# Designing an antibody against a bacterial short chain dehydrogenase

The antibody Fv in this study covered a mostly helical surface near the C-terminal end of a bacterial short chain dehydrogenase sequence, where hydrophobic side chains lay among acidic and basic ones.

Target sequence: MTVSSGLAFVPLRVSPTYNATKAAIHMLSESLRLQLDGTSVELVELVPPAVRTDLMPGQRDSEFAMPLDDFVTEVVELIDSQPDATEIRVERVEFLRHAEFRGDYADVVATLNRLDPH

Starting antibody: VH: EVQLVQSGAEVKKPGSSVKVSCKASGGTSSSASVSWVRQAPGQGLEWMGVILPFLGLKDYAQKFQGRVTITADESTSTAYMELSSLRSEDTAVYYCARQPLGRPEQQRVYWGQGTLVTVSS VL: NFMLTQPHSVSESPGKTVTISCTRSSGSIKSNYLQWYQQRPGSAPTTVIYRGSNRPSGVPDRFSGSIDSSSNSASLTISGLKTEDEADYYCQSDDLSELLWVFGGGTKLTVL

Modelled complex:
Amino acid sequence: MTVSSGLAFVPLRVSPTYNATKAAIHMLSESLRLQLDGTSVELVELVPPAVRTDLMPGQRDSEFAMPLDDFVTEVVELIDSQPDATEIRVERVEFLRHAEFRGDYADVVATLNRLDPH
Amino acid sequence: EVQLVQSGAEVKKPGSSVKVSCKASGGTSSSASVSWVRQAPGQGLEWMGVILPFLGLKDYAQKFQGRVTITADESTSTAYMELSSLRSEDTAVYYCARQPLGRPEQQRVYWGQGTLVTVSS
Amino acid sequence: NFMLTQPHSVSESPGKTVTISCTRSSGSIKSNYLQWYQQRPGSAPTTVIYRGSNRPSGVPDRFSGSIDSSSNSASLTISGLKTEDEADYYCQSDDLSELLWVFGGGTKLTVL
Repeated sequence: MTVSSGLAFVPLRVSPTYNATKAAIHMLSESLRLQLDGTSVELVELVPPAVRTDLMPGQRDSEFAMPLDDFVTEVVELIDSQPDATEIRVERVEFLRHAEFRGDYADVVATLNRLDPH
Repeated sequence: EVQLVQSGAEVKKPGSSVKVSCKASGGTSSSASVSWVRQAPGQGLEWMGVILPFLGLKDYAQKFQGRVTITADESTSTAYMELSSLRSEDTAVYYCARQPLGRPEQQRVYWGQGTLVTVSS
Repeated sequence: NFMLTQPHSVSESPGKTVTISCTRSSGSIKSNYLQWYQQRPGSAPTTVIYRGSNRPSGVPDRFSGSIDSSSNSASLTISGLKTEDEADYYCQSDDLSELLWVFGGGTKLTVL
């Protein structure tokens, strides 16, 4: 199992290295899956949204990040209900993950980067 | 199947405020927008504003700027709209409209049943 | 900052086909952001088309939506018209980057 991010698919201007690293993990996951085709080994990519793992008050990102318990619960349900899935995506990450496929990538990038007020 | 249930009808006096709730149930998306839309008697649909709780973003139509406040409680899947300084022309049915923003095939808009707000002296 | 213009009313006989237009005043009309709603008297709106041409589950396939870029307009087409289709129909477009929804003025469909 590999772990990428919704930020593999939509850039956040304050985290260019994180975006690049997670995009690389996504492409690596797809390439390795092609190499494993026809074997008994399956590669599954976990694609998290922003997940709240810190209970420290006052952090802007933590106010709209997904609670950890909700994330874990949904991931477990997805593993059980979708055993053949190549990516595990909780519903919250779909806004980022499918921006390019929906054809609204530029608008999603613009909207997401409005979250960084000074 | 997503269902939106709004709070009941209200009768208000001019100058007062009203707060309407909209609770989502039935496998709701955590990446959805909620818009508030009103319809005065015999009139068309009028957009009031939107909230995207999962991004912490909201905006209001200019006509309602300063009088409307839209909020959401993600733990209860409930959105709220509060309209202050009510006038008789604010008499309308108020709707919530929820749009999932994830996968394109799932982006149909869901509507609440509507809440009649009557403003009279 | 744009408007959506619809005809005020349309009428047609049962079994026939009707088309309701929705014209955008400025900027390009885009299917990704275009919805059609049906509102029967005394009822809340319901979605009949989303993202330009998609039907929600439970909407009959006699309802279809299309975009014409050359006229900067959308169309809702209802074939095999039934008396139960008599309603008001609204087009709506959103602009995610502006957090903005725009409604057309609505079209009253009468089934004679």

Every structure, gain, loss and tie described here was estimated by computation rather than measured. Antibody residues are marked heavy or light, and numbering is sequential along each chain. Each round began from the working design, the best one up to that point.

## Round 1

Light S97T altered a CDR-L3 serine that rested against target D107 and made a backbone hydrogen bond to target R114. The score was essentially unchanged, so serine stayed. Threonine kept the packing but lost the hydrogen bond, suggesting that this bond contributed little.

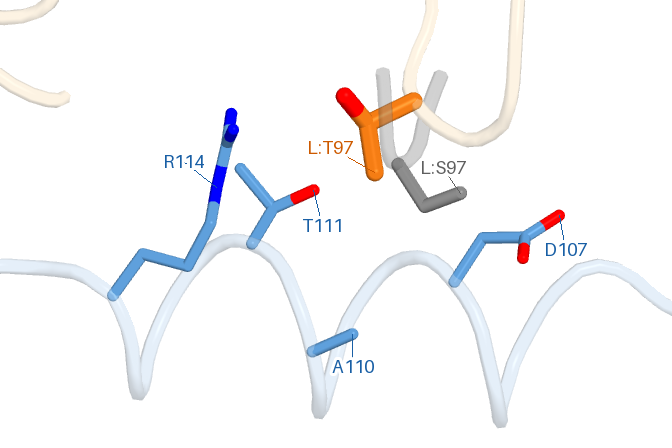
Light S97T is shown with the old side chain in gray, the new one in orange, and target D107, A110, T111 and R114 in blue. Each close-up shows one of several predicted models, with close polar atoms joined by dashes; the text follows the consensus of the predictions, so the two can differ.

## Round 2

Heavy S31K/P53L came with light Y33F/L99Q. Heavy S31 and light Y33 had hydrogen-bonded to target E91 and D107, respectively, while heavy P53 grazed target F64 and light L99 grazed target R114.

A large predicted loss ruled the set out. The antibody could not be placed reliably, leaving no contacts to explain why.

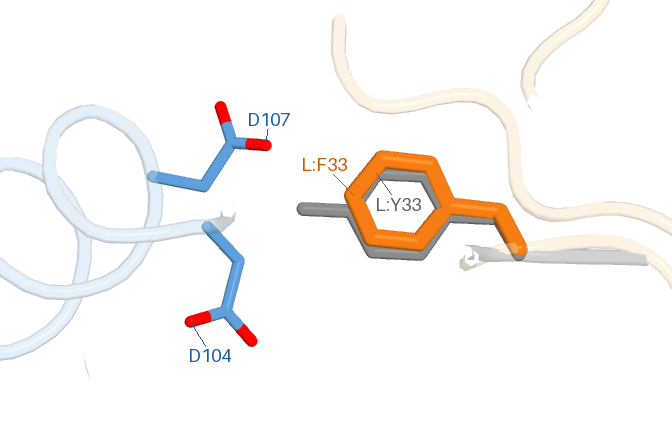
Light Y33F is overlaid on the earlier pose beside target D104 and D107.

## Round 3

Heavy S30L/L55I/L57G and light R51G replaced residues that touched, in order, target E91 and R92, F95, L115, and the R102 backbone. The variant was far inferior by the score and was dropped. Its placement was uncertain. The glycines may have removed useful side-chain contacts, but no substitution was tested alone.

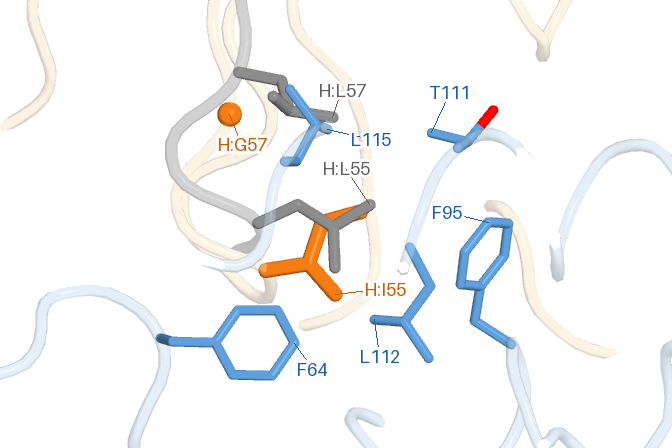
Heavy L55I/L57G appears with target F64, F95 and L115.

## Round 4

Heavy G102W changed a CDR-H3 glycine whose backbone hydrogen-bonded to target R102. The predicted loss was large, and glycine remained. No dependable complex emerged. Having no side chain, glycine may have allowed a close approach or a loop shape that tryptophan could not.

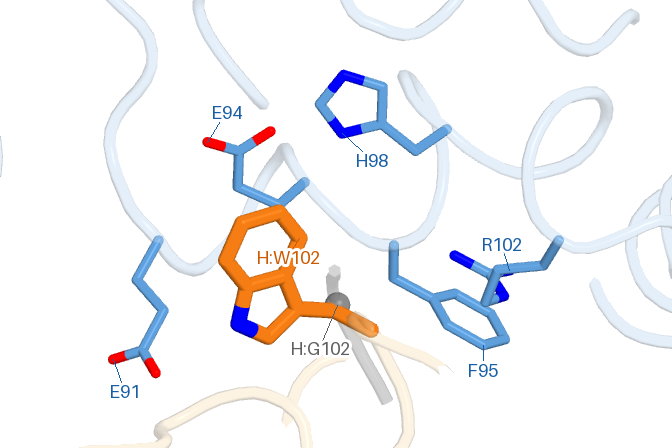
Heavy G102W is drawn with target E94, F95, H98 and R102.

## Round 5

Heavy G102Y/Q107L changed the same glycine and a glutamine that brushed target R102. Far inferior by the score, the pair was discarded. The binding geometry was again unresolved, consistent with a need for glycine, although the leucine may have contributed.

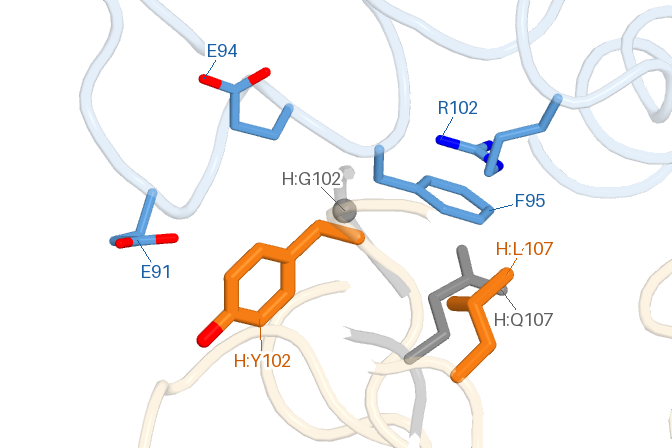
Heavy G102Y/Q107L is shown with target E91, E94, F95 and R102.

## Round 6

Heavy G102I and light R51D each replaced a hydrogen-bond partner of target R102. They brought a large predicted loss and were rejected. Without a trustworthy model, either a disturbed heavy loop or the light-chain charge reversal could have been responsible.

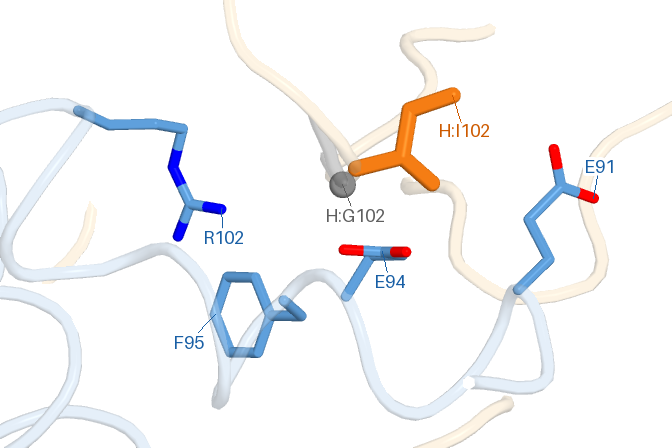
Heavy G102I appears alongside target E91, E94, F95 and R102.

## Round 7

Light N32P replaced a CDR-L1 asparagine that hydrogen-bonded to the backbone of target R102. A predicted gain made this the working design.

Proline only skimmed target R102 and G103, but packing appeared elsewhere: heavy P104 against target H98, heavy Q107 against target R102, and light Y33 against target D104. Proline restricts backbone motion, so it may have held the loop in a shape that seated its neighbors better.

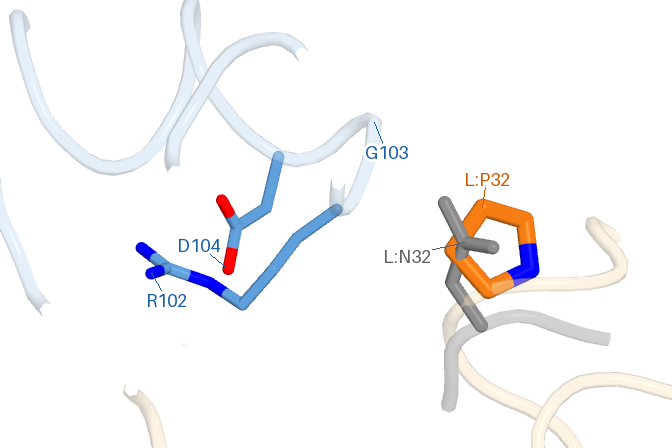
Light N32P is shown with target R102, G103 and D104.

## Round 8

Heavy L101F/R108K/V109T accompanied light S97Y. Heavy L101 had lain against target F95 and made a backbone hydrogen bond to target R102, while heavy R108 and V109 had no persistent contacts. Light S97 had touched target D107 and R114.

The combination was superior by the score and was carried forward whole. Heavy F101 preserved the leucine's contacts, and light Y97 spread across target A110, T111 and R114. Light D95 also lost its potentially repulsive proximity to target D107. The broad tyrosine ring was a plausible contributor, though its effect was not isolated.

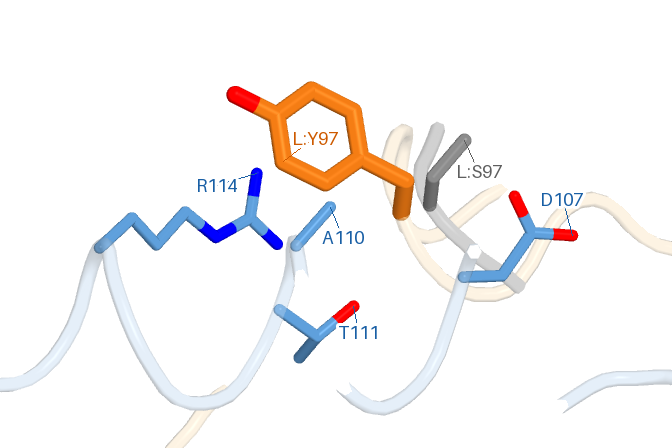
Light S97Y is drawn with target D107, A110, T111 and R114.

## Round 9

Heavy F54V changed a CDR-H2 ring that leaned on target F95. The result was a large predicted loss, so phenylalanine stayed. No reliable arrangement was found; valine was perhaps too short to replace the packing between aromatic rings.

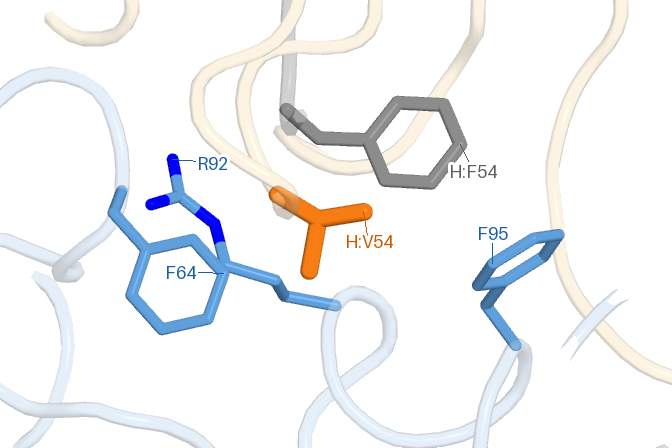
Heavy F54V appears with target F64, R92 and F95.

## Round 10

Heavy F101L/G102A/Q107D came with light D95E. The heavy residues had all contacted target R102, with heavy F101 also meeting target F95, whereas light D95 had no consistent partner.

This set proved far inferior by the score and was abandoned. Like every variant lacking heavy G102, it had no convincing placement. Even alanine may have been too much there, although the other substitutions clouded that inference.

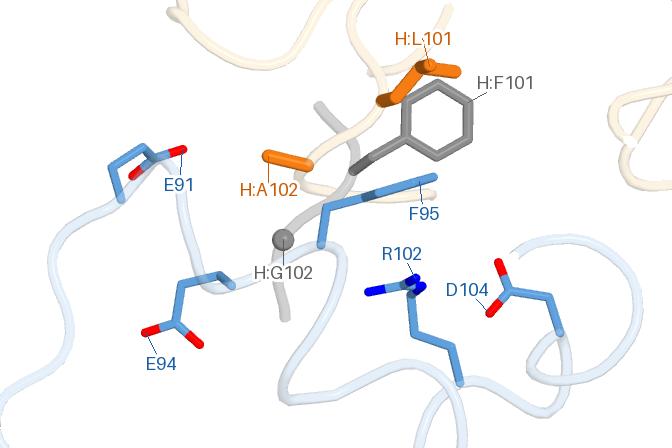
Heavy F101L/G102A is shown with target E94, F95 and R102.

## Round 11

Light Y33K replaced a tyrosine that sat against target D104 and hydrogen-bonded to target D107. The designs roughly tied, and tyrosine was retained. Lysine only grazed those aspartates, and light P32 lost its packing against target G103. Attraction between opposite charges may have offset the looser fit.

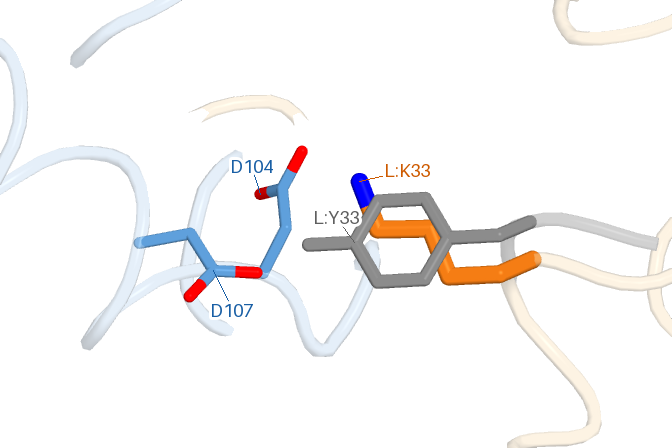
Light Y33K is drawn beside target D104 and D107.

## Round 12

Heavy S31G/L57R/P104E was combined with light L96F. The heavy residues had contacted, in order, the target's R92 backbone, L115, and F101 and R102. Light L96 had nestled against target F95, D107 and V108.

A large predicted loss followed, and nothing was kept. The antibody shifted: the new heavy residues made little or no contact, and light F96 packed only against target F95. Polar links to target E94, R102 and D107 also vanished. Putting charges at hydrophobic packing positions was one possible cause.

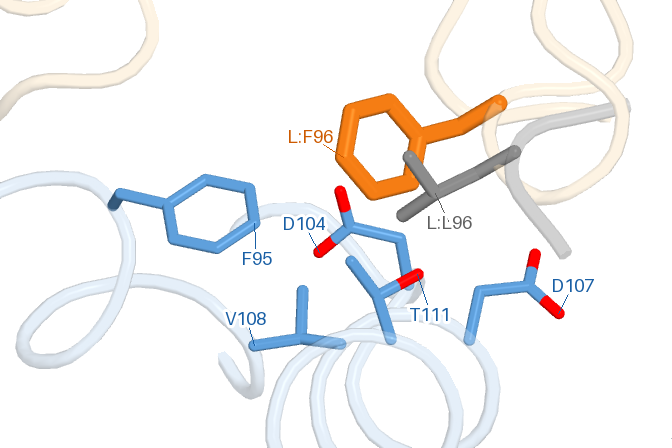
Light L96F appears with target F95, D107 and V108.

## Round 13

Heavy R103N replaced an arginine that formed a salt bridge with target E94 and rested on target H98, close to the similarly charged target R89. Asparagine was inferior by the score and was not adopted. It scarcely reached target E94. Despite new contacts from heavy S29 and P104, losing arginine's reach and charge apparently outweighed any relief from repulsion.

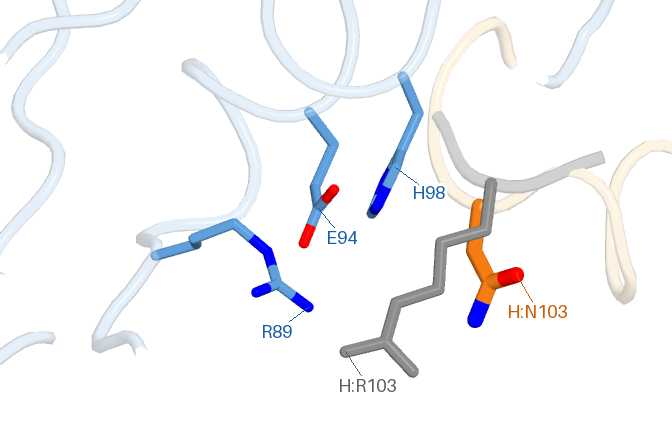
Heavy R103N is shown with target R89, E94 and H98.

## Round 14

Heavy T28I was paired with light D94L. The threonine had brushed target E74 and E91, and the aspartate had no lasting contact. The pair gave a predicted gain and entered the working design.

Heavy I28 only grazed target E91 and light L94 still lacked a partner, so direct contacts did not explain the result. A salt bridge appeared between light K30 and target D107, perhaps through a change in loop shape or local charge.

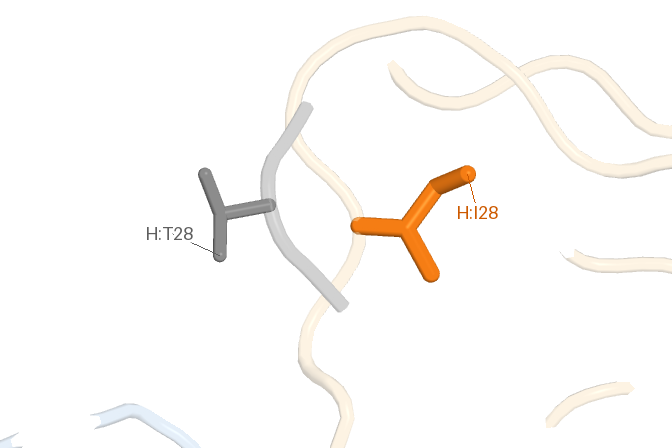
Heavy T28I is shown with the old antibody overlaid on the new pose and no target residue near enough to draw.

## Round 15

Heavy S31K, now alone, replaced a CDR-H1 serine that hydrogen-bonded to the backbone of target E91 and R92 and touched target F95. The predicted loss was large, so serine remained. Lysine formed a salt bridge with target E91, which seemingly could not replace a small residue's close fit against the backbone.

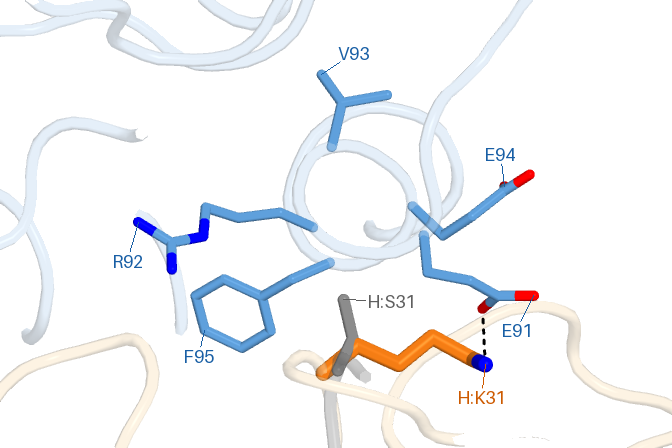
Heavy S31K is drawn with target E91, R92 and F95.

## Round 16

In light L96Y/Y97M, the original leucine had covered target D107 and V108, and the original tyrosine target A110, T111 and R114. The variant was far inferior by the score and was set aside.

Light Y96 met target F95 and D107 but lost V108. Light M97 packed only against target A110, with a backbone hydrogen bond to target R114, and heavy S31 lost its bond to target E91. Poorer coverage of the helix bearing target V108 was a likely reason.

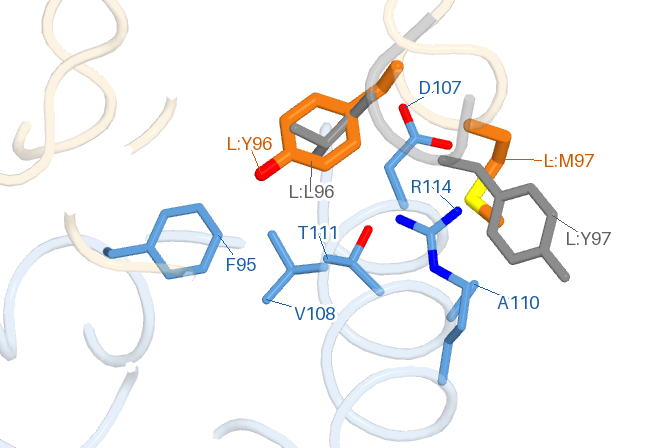
Light L96Y/Y97M appears with target F95, D107, V108, A110, T111 and R114.

## The final design

The best design, from round 14, carried heavy T28I/L101F/R108K/V109T and light N32P/D94L/S97Y. It was far superior to the start by the score, and its interface was predicted with confidence.

Final antibody: VH: EVQLVQSGAEVKKPGSSVKVSCKASGGISSSASVSWVRQAPGQGLEWMGVILPFLGLKDYAQKFQGRVTITADESTSTAYMELSSLRSEDTAVYYCARQPFGRPEQQKTYWGQGTLVTVSS VL: NFMLTQPHSVSESPGKTVTISCTRSSGSIKSPYLQWYQQRPGSAPTTVIYRGSNRPSGVPDRFSGSIDSSSNSASLTISGLKTEDEADYYCQSLDLYELLWVFGGGTKLTVL

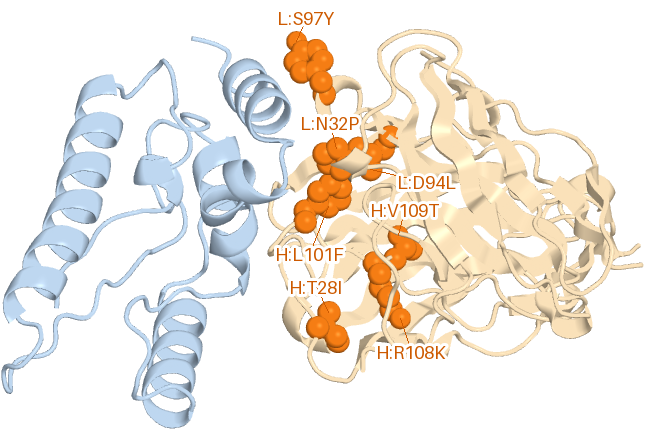
The whole final complex shows the target in pale blue, the antibody in pale orange, and side chains differing from the start as orange spheres.

## What this target wanted

The predictions favored hydrophobic packing around target F95, supplied by heavy F54, L55 and F101, with the clearest evidence for the ring at heavy 54. Nearby, they preferred a small hydrogen-bonding serine at heavy 31, glycine at heavy 102 and a long arginine at heavy 103.

On the light chain, they favored proline at 32. Leucine at light 96 and tyrosine at light 97 covered the target helix from D107 to R114, although support for them came from combined substitutions. Light 33 accepted tyrosine or lysine beside the target's aspartates.

The predictions argued against replacing heavy G102, shrinking heavy F54 or heavy R103, and putting lysine at heavy 31, even in exchange for a new salt bridge.